# Side-chain swaps in a nanobody against a halobacterial oxidoreductase

The target was the dimerisation domain of a pyridine nucleotide-disulphide oxidoreductase from Halobacteria.

Target sequence: MTGESVHVPLALTANRHGRAVGQTVSGRPTEGGGVAGTAAVKAFDVEAARTGVLDHDDARAAGFDPVRKTVTAKSRAGYYPDGSDITITLTADRDSGRVLGGSLVSEYGEGAVHRSHALVGALMEETTVLELENYDLAYAPPFNTTWDPVLVAAKVLGGQLR

Starting nanobody, numbered sequentially along the chain: QVQLVESGGGLVQAGGSLRLSCAASGYSISNLNMGWYRQAPGKERELVAGIFVLNDGPYYADSVKGRFTISRDNAKNTVYLQMNSLKPEDTAVYYCAAQDPDEPRLIYWGQGTQVTVSS

The predicted pose of the binder on its target:
Amino acid sequence: MTGESVHVPLALTANRHGRAVGQTVSGRPTEGGGVAGTAAVKAFDVEAARTGVLDHDDARAAGFDPVRKTVTAKSRAGYYPDGSDITITLTADRDSGRVLGGSLVSEYGEGAVHRSHALVGALMEETTVLELENYDLAYAPPFNTTWDPVLVAAKVLGGQLR
Amino acid sequence: QVQLVESGGGLVQAGGSLRLSCAASGYSISNLNMGWYRQAPGKERELVAGIFVLNDGPYYADSVKGRFTISRDNAKNTVYLQMNSLKPEDTAVYYCAAQDPDEPRLIYWGQGTQVTVSS
């Protein structure tokens, strides 16, 4: 079969638009206490998003004591067909419980990117994991589990803080 | 131009382990989404693991979670797939793939390396 042409590397070098756009559309400016890069990508057959501080060294440099948890939960109610796993990693400050950052990955179309907006809102409001786990996020069987994966991650991470 | 060369495939008994390598040249893998696909006879290629430019941690398909680990070494421009607890259904040609996030419809493929897991 005919292979794809090599012109893509030249486009990569000259037009790195997606990364810059993702960084510049973060949920808030740095003046109010720097929300680090909010970004999303369609990578192969998956969608992924990140927001805030993911690296523990960056969190420590900003004066936090980071704690991280990764959970996997379903994208849809368990009896609903065609659901898949969403993996979410959440980082919080041990002392305050403040959410510092997170990332989500799912199969393309299974909602990781759109769920990241709850984290962006939480970061902009300096929300704690205890507050986040109580967010009234929408539920209907084709779109979510009873406990949204973001809420599951917040609950699990909150349990580790005390 | 990204070129990808896989190695490390072979024949292994069920329950065994293999480590696949994908050496990249032409561009730094730190700027690309990197992944491993596999294709069993008569089946479509499926993405089994990935490391993406968002630095959001690795992705795994459900069928390999807990058994496979993807990693990268940016200094060697190489991506690895550690495959543990191998099963006969893991038998496939394994392909390294690279994708520029700015041109997500174009995927560069390696030539593939055969993994055969015997009962």

Every structure and effect on binding described here was computed, not measured in an experiment.

## Trial 1: Q99I

In the starting design, which served as the first reference, Gln99 of CDR3 lay against the target's Ala43 and Phe44 and hydrogen-bonded to the Phe44 backbone. Swapping it for isoleucine brought a large loss of predicted affinity. The variant could not be placed reliably on the target. A nonpolar side chain that branches close to the backbone may have fitted poorly here.

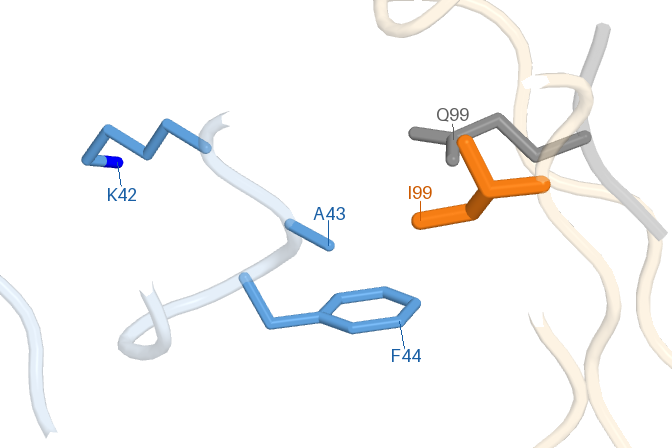
Q99I beside the target's Lys42, Ala43 and Phe44, with the old side chain gray, the new one orange and target residues blue. The close-ups each come from a single predicted structure, whose polar contacts are dashed; some don't hold up in repeat predictions, and the text doesn't count them.

## Trial 2: F52R

Phe52 in CDR2 rested on the target's Ala43, Phe44 and Val46. Built from the reference, the F52R variant was predicted to be a far weaker binder. No dependable pose emerged, plausibly because burying arginine's charge among these nonpolar residues was costly.

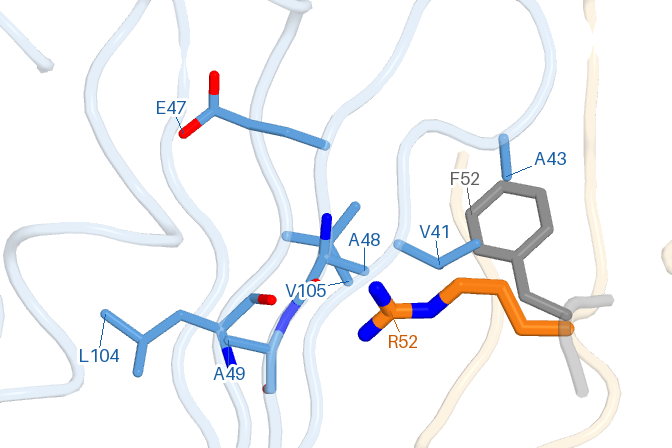
F52R laid onto the earlier design's pose, near target residues including Val41, Ala43 and Ala48.

## Trial 3: I107Y

Ile107 in CDR3 also touched the target's Phe44. A swap to tyrosine was evaluated and neither helped nor hurt predicted binding appreciably. In a shifted pose, Tyr107 kept the contact and added a hydrogen bond to the Phe44 backbone. A new bond need not pay, since its partners give up bonds to water. Ile107 stayed.

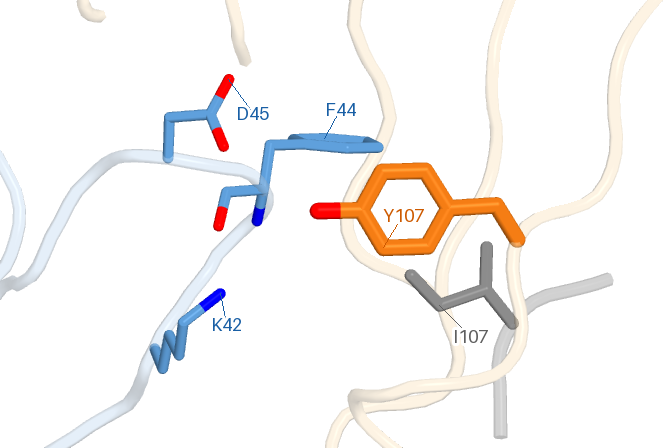
I107Y with the target's Lys42, Phe44 and Asp45.

## Trial 4: D100S

Asp100 in CDR3 had no lasting contact with the target. With serine in its place, computed affinity seemed about the same as that of the reference. Serine made no steady contact either, so the charge removed had probably mattered little. The swap was not kept.

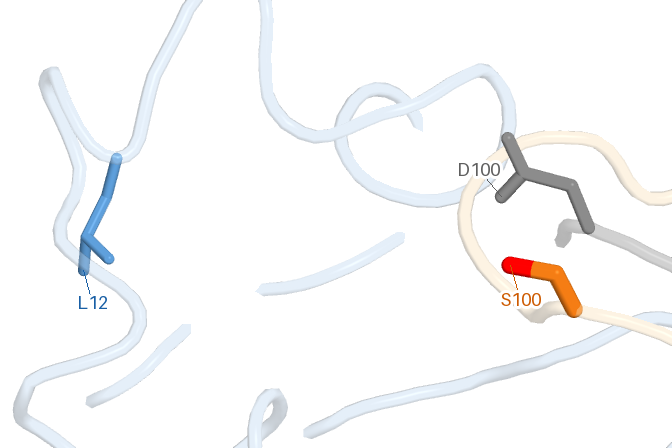
D100S with the target's Leu12.

## Trial 5: G57I

Gly57 in CDR2 had no side chain and no consistent contact with the target. Changing it to isoleucine strengthened predicted binding, and this variant became the reference.

The pose shifted, and Ile57 settled against the target's Thr87, Ile88, Thr89, Ser103 and Val105. The binder's Asp56 gained a salt bridge to the target's Arg68, while the binder's Tyr59 gained packing and a hydrogen bond with the target's Glu107. Covering unused strand surface with a compact hydrophobic group likely helped, as may these neighboring contacts.

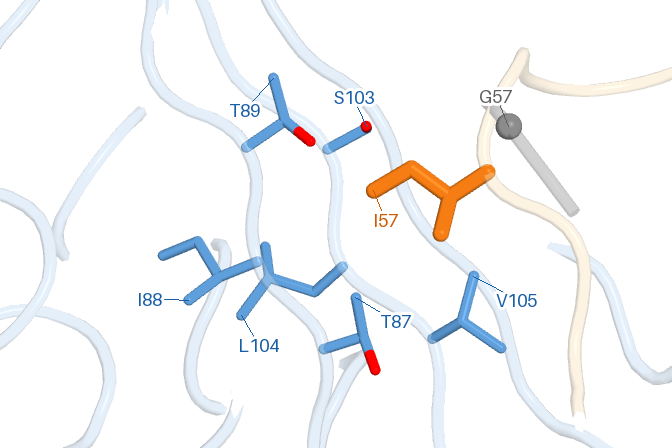
G57I with target residues including Thr87, Thr89, Ser103 and Val105.

## Trial 6: S30N

Ser30 in CDR1 did not engage the target steadily. The S30N swap gave a predicted affinity on a par with the reference and was set aside. Asn30 likewise found no partner. Elsewhere, a salt bridge between the binder's Asp62 and the target's Lys74 disappeared at no evident cost.

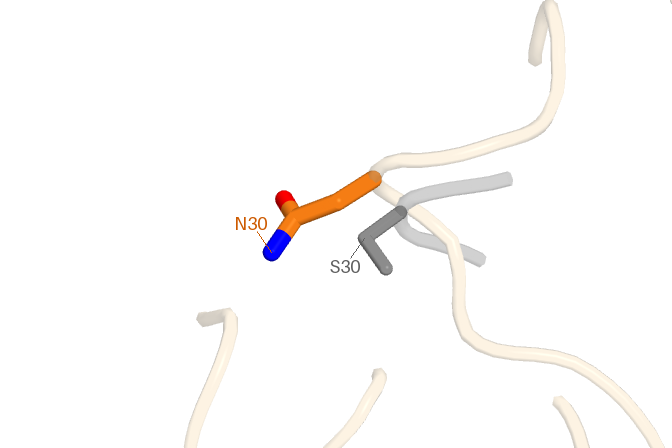
S30N, with no target residue near enough to be drawn.

## Trial 7: N33H

Asn33 in CDR1 sat against the target's Ala43 and Phe44. The N33H variant was modelled as a stronger binder than the reference and replaced it.

His33 kept those contacts and reached the target's Val41. In CDR2, Asn55, Asp56 and Ile57 gained contacts with the target's Ala48, Leu54 and Leu104, respectively, while the binder's own Leu54 left the target's Ala39, Ala40 and Val41. With so much rearranged, the gain could not be assigned to the ring's packing alone.

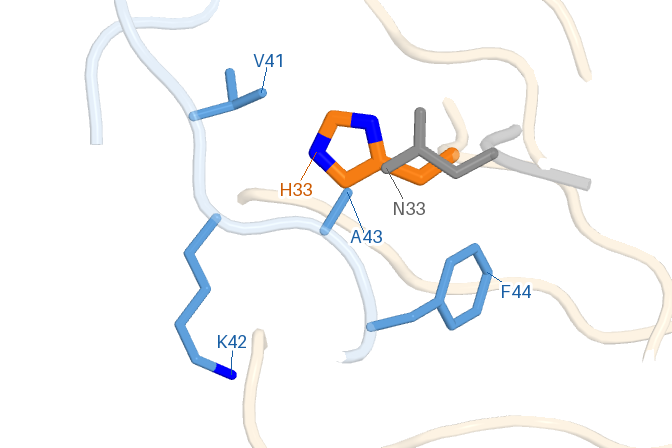
N33H with the target's Val41, Lys42, Ala43 and Phe44.

## Trial 8: D102F

Asp102 in CDR3 lacked a regular partner on the target. When phenylalanine was evaluated there, it neither aided nor impaired predicted binding. The ring formed no persistent contact, and a hydrophobic group presumably offered little with nothing to cover. The reference kept Asp102.

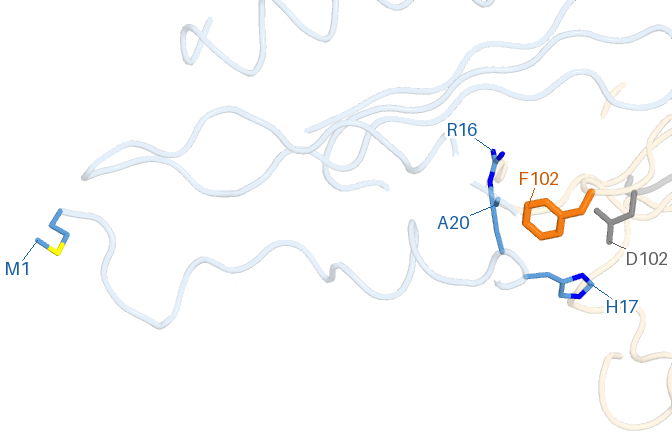
D102F with the target's Met1, Arg16, His17 and Ala20.

## Trial 9: G35Y

Gly35, at the end of CDR1, only grazed the target's Phe44. With tyrosine there, computed affinity appeared far lower than that of the reference. The complex had no trustworthy pose. Glycine probably left room for Phe44, and a bulky side chain took that room away.

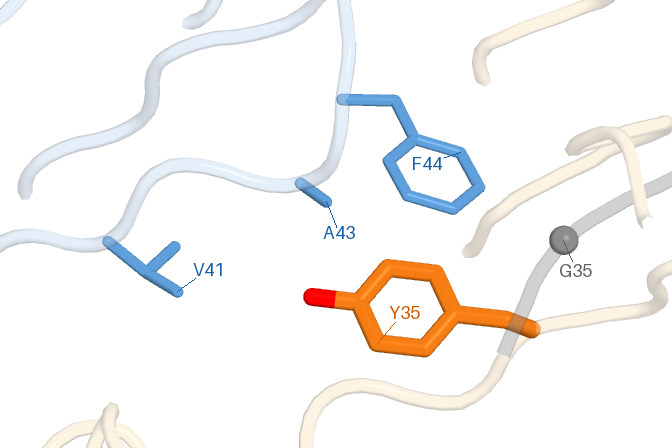
G35Y with the target's Val41, Ala43 and Phe44.

## Trial 10: Y59M

Tyr59 in CDR2 lay across the target's Val46, Val105 and Glu107. The swap to methionine weakened predicted binding and was dropped.

Met59 touched the same residues and also the target's Ser106. The binder's Ile57 picked up the target's Ile88 and Thr89, but framework Leu47 lost the target's Phe44. Despite the added contacts, a flexible chain may have covered this surface less well than a broad, rigid ring.

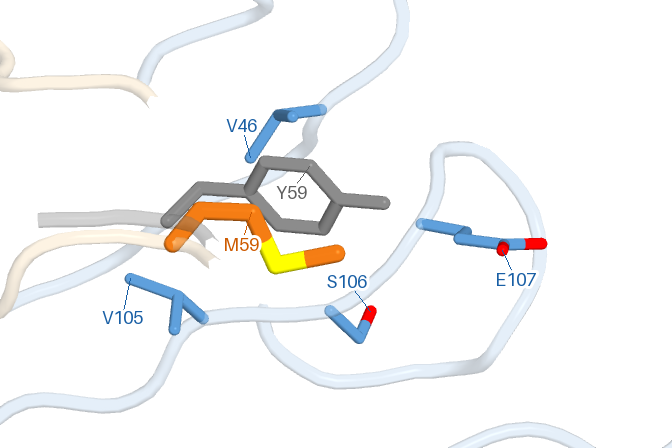
Y59M with the target's Val46, Val105, Ser106 and Glu107.

## Trial 11: I57F

In the reference, the binder's Ile57 touched the target's Thr87, Ser103, Leu104 and Val105. Swapping it for phenylalanine produced a loss of predicted affinity, so isoleucine stayed.

Phe57 exchanged Leu104 for Thr89, and the binder's Leu54 regained the target's Val41. However, the binder's Asn55 left the target's Ala48, and neighboring Asp56 lost its salt bridge to Arg68 and hydrogen bond to Ser103 of the target. The larger ring may have unseated this part of CDR2.

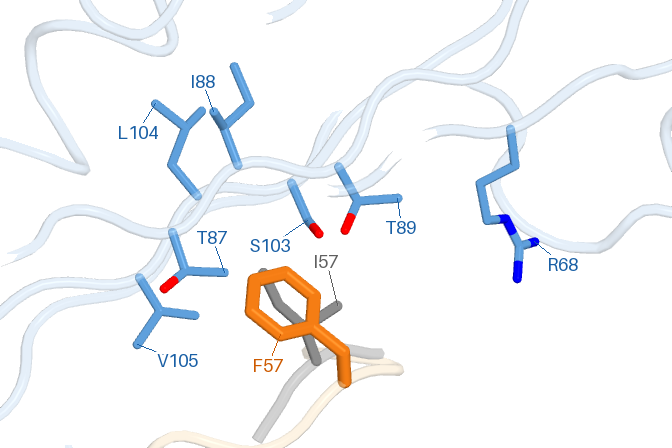
I57F with target residues including Arg68, Thr87, Ser103 and Val105.

## Trial 12: G35L

The binder's Gly35, in faint contact with the target's Phe44, was swapped for leucine. The resulting variant was expected to bind far more weakly than the reference. It had no credible pose, suggesting that leucine, though smaller than tyrosine, also crowded Phe44.

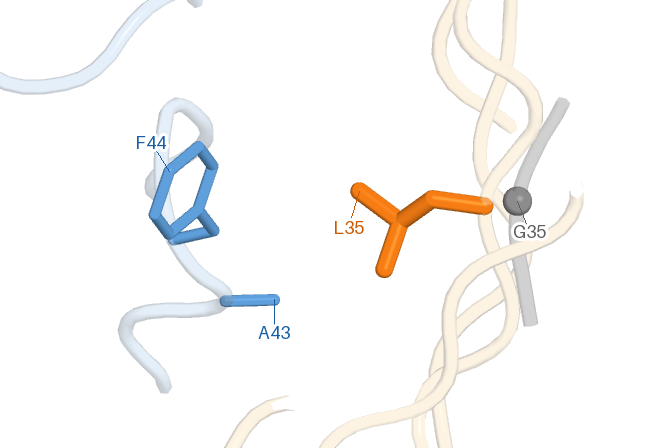
G35L with the target's Ala43 and Phe44.

## Trial 13: G35M

Methionine, which is unbranched and flexible, was evaluated in place of the same glycine beside the target's Phe44. It hurt predicted binding severely, and the pose was again uncertain. Since aromatic, branched and linear side chains had fared alike, the likely obstacle was volume. Gly35 remained.

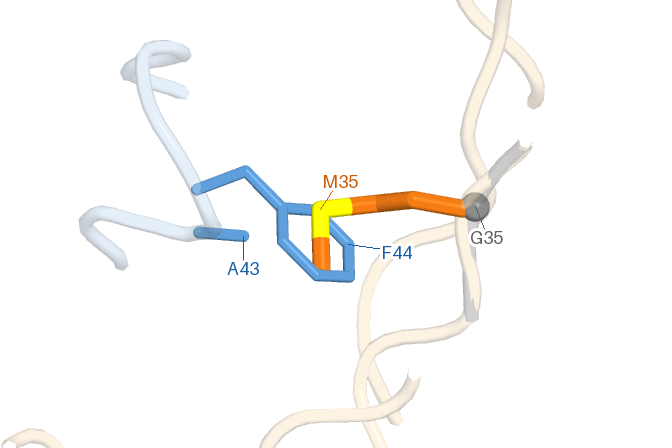
G35M laid onto the earlier design's pose, with the target's Ala43 and Phe44.

## Trial 14: Q99N

The binder's Gln99 still touched the target's Phe44 and hydrogen-bonded to its backbone. With the shorter asparagine, modelled affinity seemed essentially unchanged, and the reference stood.

The pose moved, and Asn99 kept the packing without the hydrogen bond. That bond therefore appeared dispensable, and isoleucine's earlier penalty more likely arose from its shape or lack of polarity.

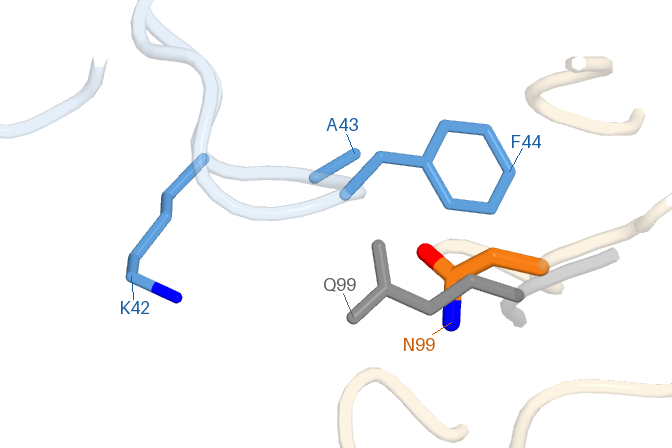
Q99N with the target's Lys42, Ala43 and Phe44.

## Trial 15: H33S

The binder's His33 leaned on the target's Val41, Ala43 and Phe44. Swapping it for serine left predicted binding much as it was, and histidine was retained.

Ser33 merely brushed those residues, while the binder's Ile57 added a contact with the target's Ile88. A ring was apparently unnecessary, and the contacts did not explain why histidine had outperformed asparagine yet only matched serine.

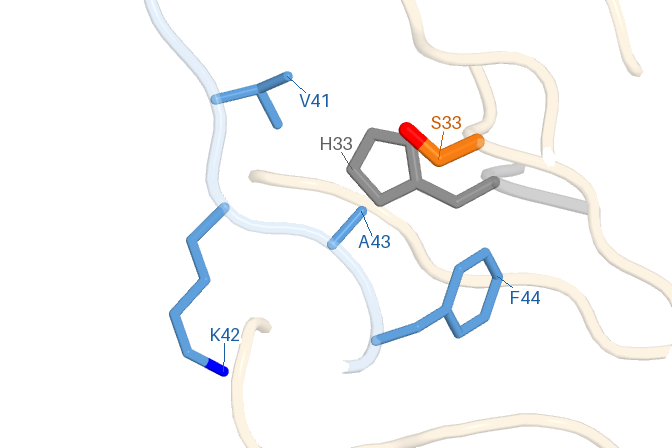
H33S with the target's Val41, Lys42, Ala43 and Phe44.

## Trial 16: Y59T

The binder's Tyr59, spanning the target's Val46, Val105 and Glu107, was swapped for threonine. The result was a large drop in predicted affinity, with no reliable pose. Threonine was probably too short to cover a surface that methionine, with its lesser penalty, could still reach. Tyr59 was kept.

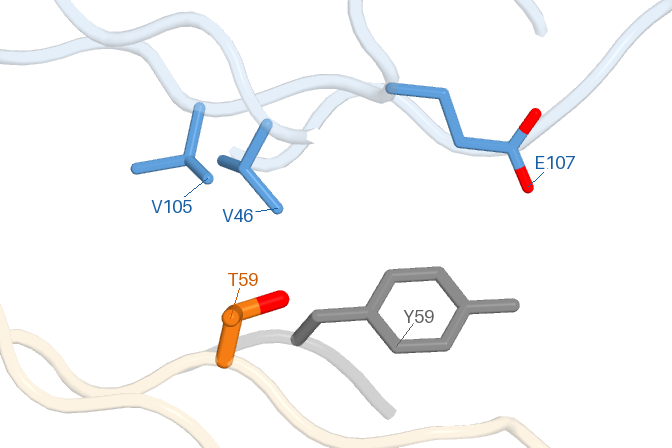
Y59T with the target's Val46, Val105 and Glu107.

## Trial 17: N55D

Asn55 in CDR2 touched the target's Ala48 and hydrogen-bonded to the backbone of its Ala49. Built from the reference, the N55D variant was the stronger predicted binder and took its place.

In a shifted pose, Asp55 lay against the target's Arg50 and Leu54 and formed a salt bridge with Arg50. The binder's Leu54 gained the target's Ala39, Val41 and Ala48, while the binder's Asp56 lost its links to the target's Leu54, Arg68 and Ser103. Aspartate adds charge with little change in size, so the new ion pair and repacking probably outweighed those losses.

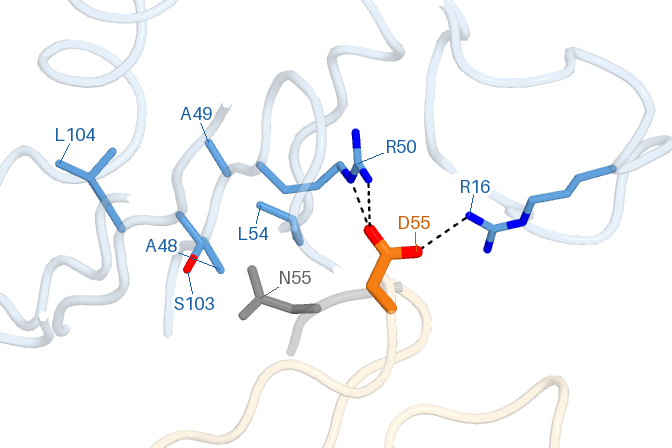
N55D with target residues including Ala48, Ala49, Arg50 and Leu54.

## Trial 18: F52L

The binder's Phe52 still covered the target's Ala43, Phe44 and Val46. A swap to leucine was evaluated and made little difference to predicted binding, so it was not adopted. The pose shifted, and Leu52 touched only Ala43. Taken with the arginine result, this suggested that nonpolar character mattered more than aromaticity.

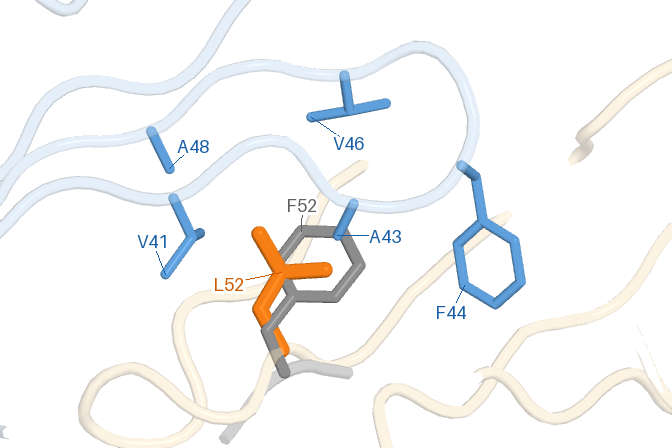
F52L with the target's Val41, Ala43, Phe44, Val46 and Ala48.

## The design carrying N33H, N55D and G57I

The best design combined these three swaps and was predicted to bind far better than the starting nanobody, although its modelled interface was only moderately certain.

Final sequence: QVQLVESGGGLVQAGGSLRLSCAASGYSISNLHMGWYRQAPGKERELVAGIFVLDDIPYYADSVKGRFTISRDNAKNTVYLQMNSLKPEDTAVYYCAAQDPDEPRLIYWGQGTQVTVSS

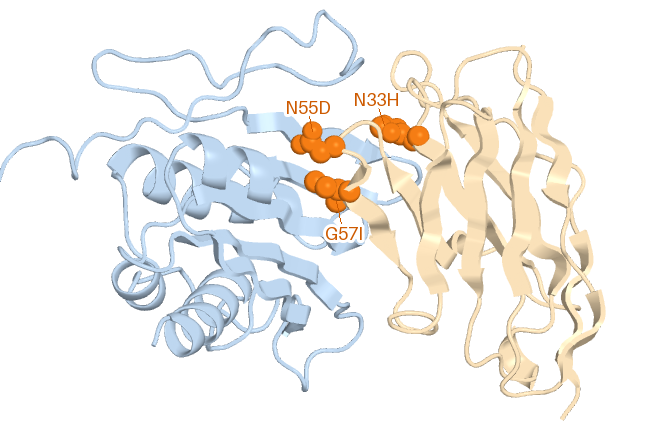
The whole final complex, with the target pale blue, the binder pale orange and side chains that differ from the start as orange spheres.

## What the target wanted from a binder

The predictions favored a snug, largely nonpolar enclosure for the target's loop residue Phe44. The binder's His33, Tyr37, Leu47, Phe52, Ala97, Gln99 and Ile107 surrounded it, and Gly35 apparently left it room. Position 52 accepted phenylalanine or leucine, position 99 either amide side chain, position 107 isoleucine or tyrosine, and position 33 histidine or serine.

Along the target's strands, the predictions favored CDR2 side chains of the appropriate size and charge. These were tyrosine at 59 over the target's Val46 and Val105, isoleucine at 57, finally resting on its Arg50 and Ser103, and aspartate at 55, paired with Arg50. The binder's Leu54 covered the target's Ala39, Val41 and Ala48 to Arg50, and framework Lys65 formed a salt bridge with the target's Asp85, though neither binder residue was varied.

The predictions argued most strongly against bulk at binder position 35, arginine at 52, isoleucine at 99 and threonine at 59, and also against methionine at 59 and phenylalanine at 57. Swaps at 30, 100 and 102, which made no steady contact with the target, offered no predicted benefit.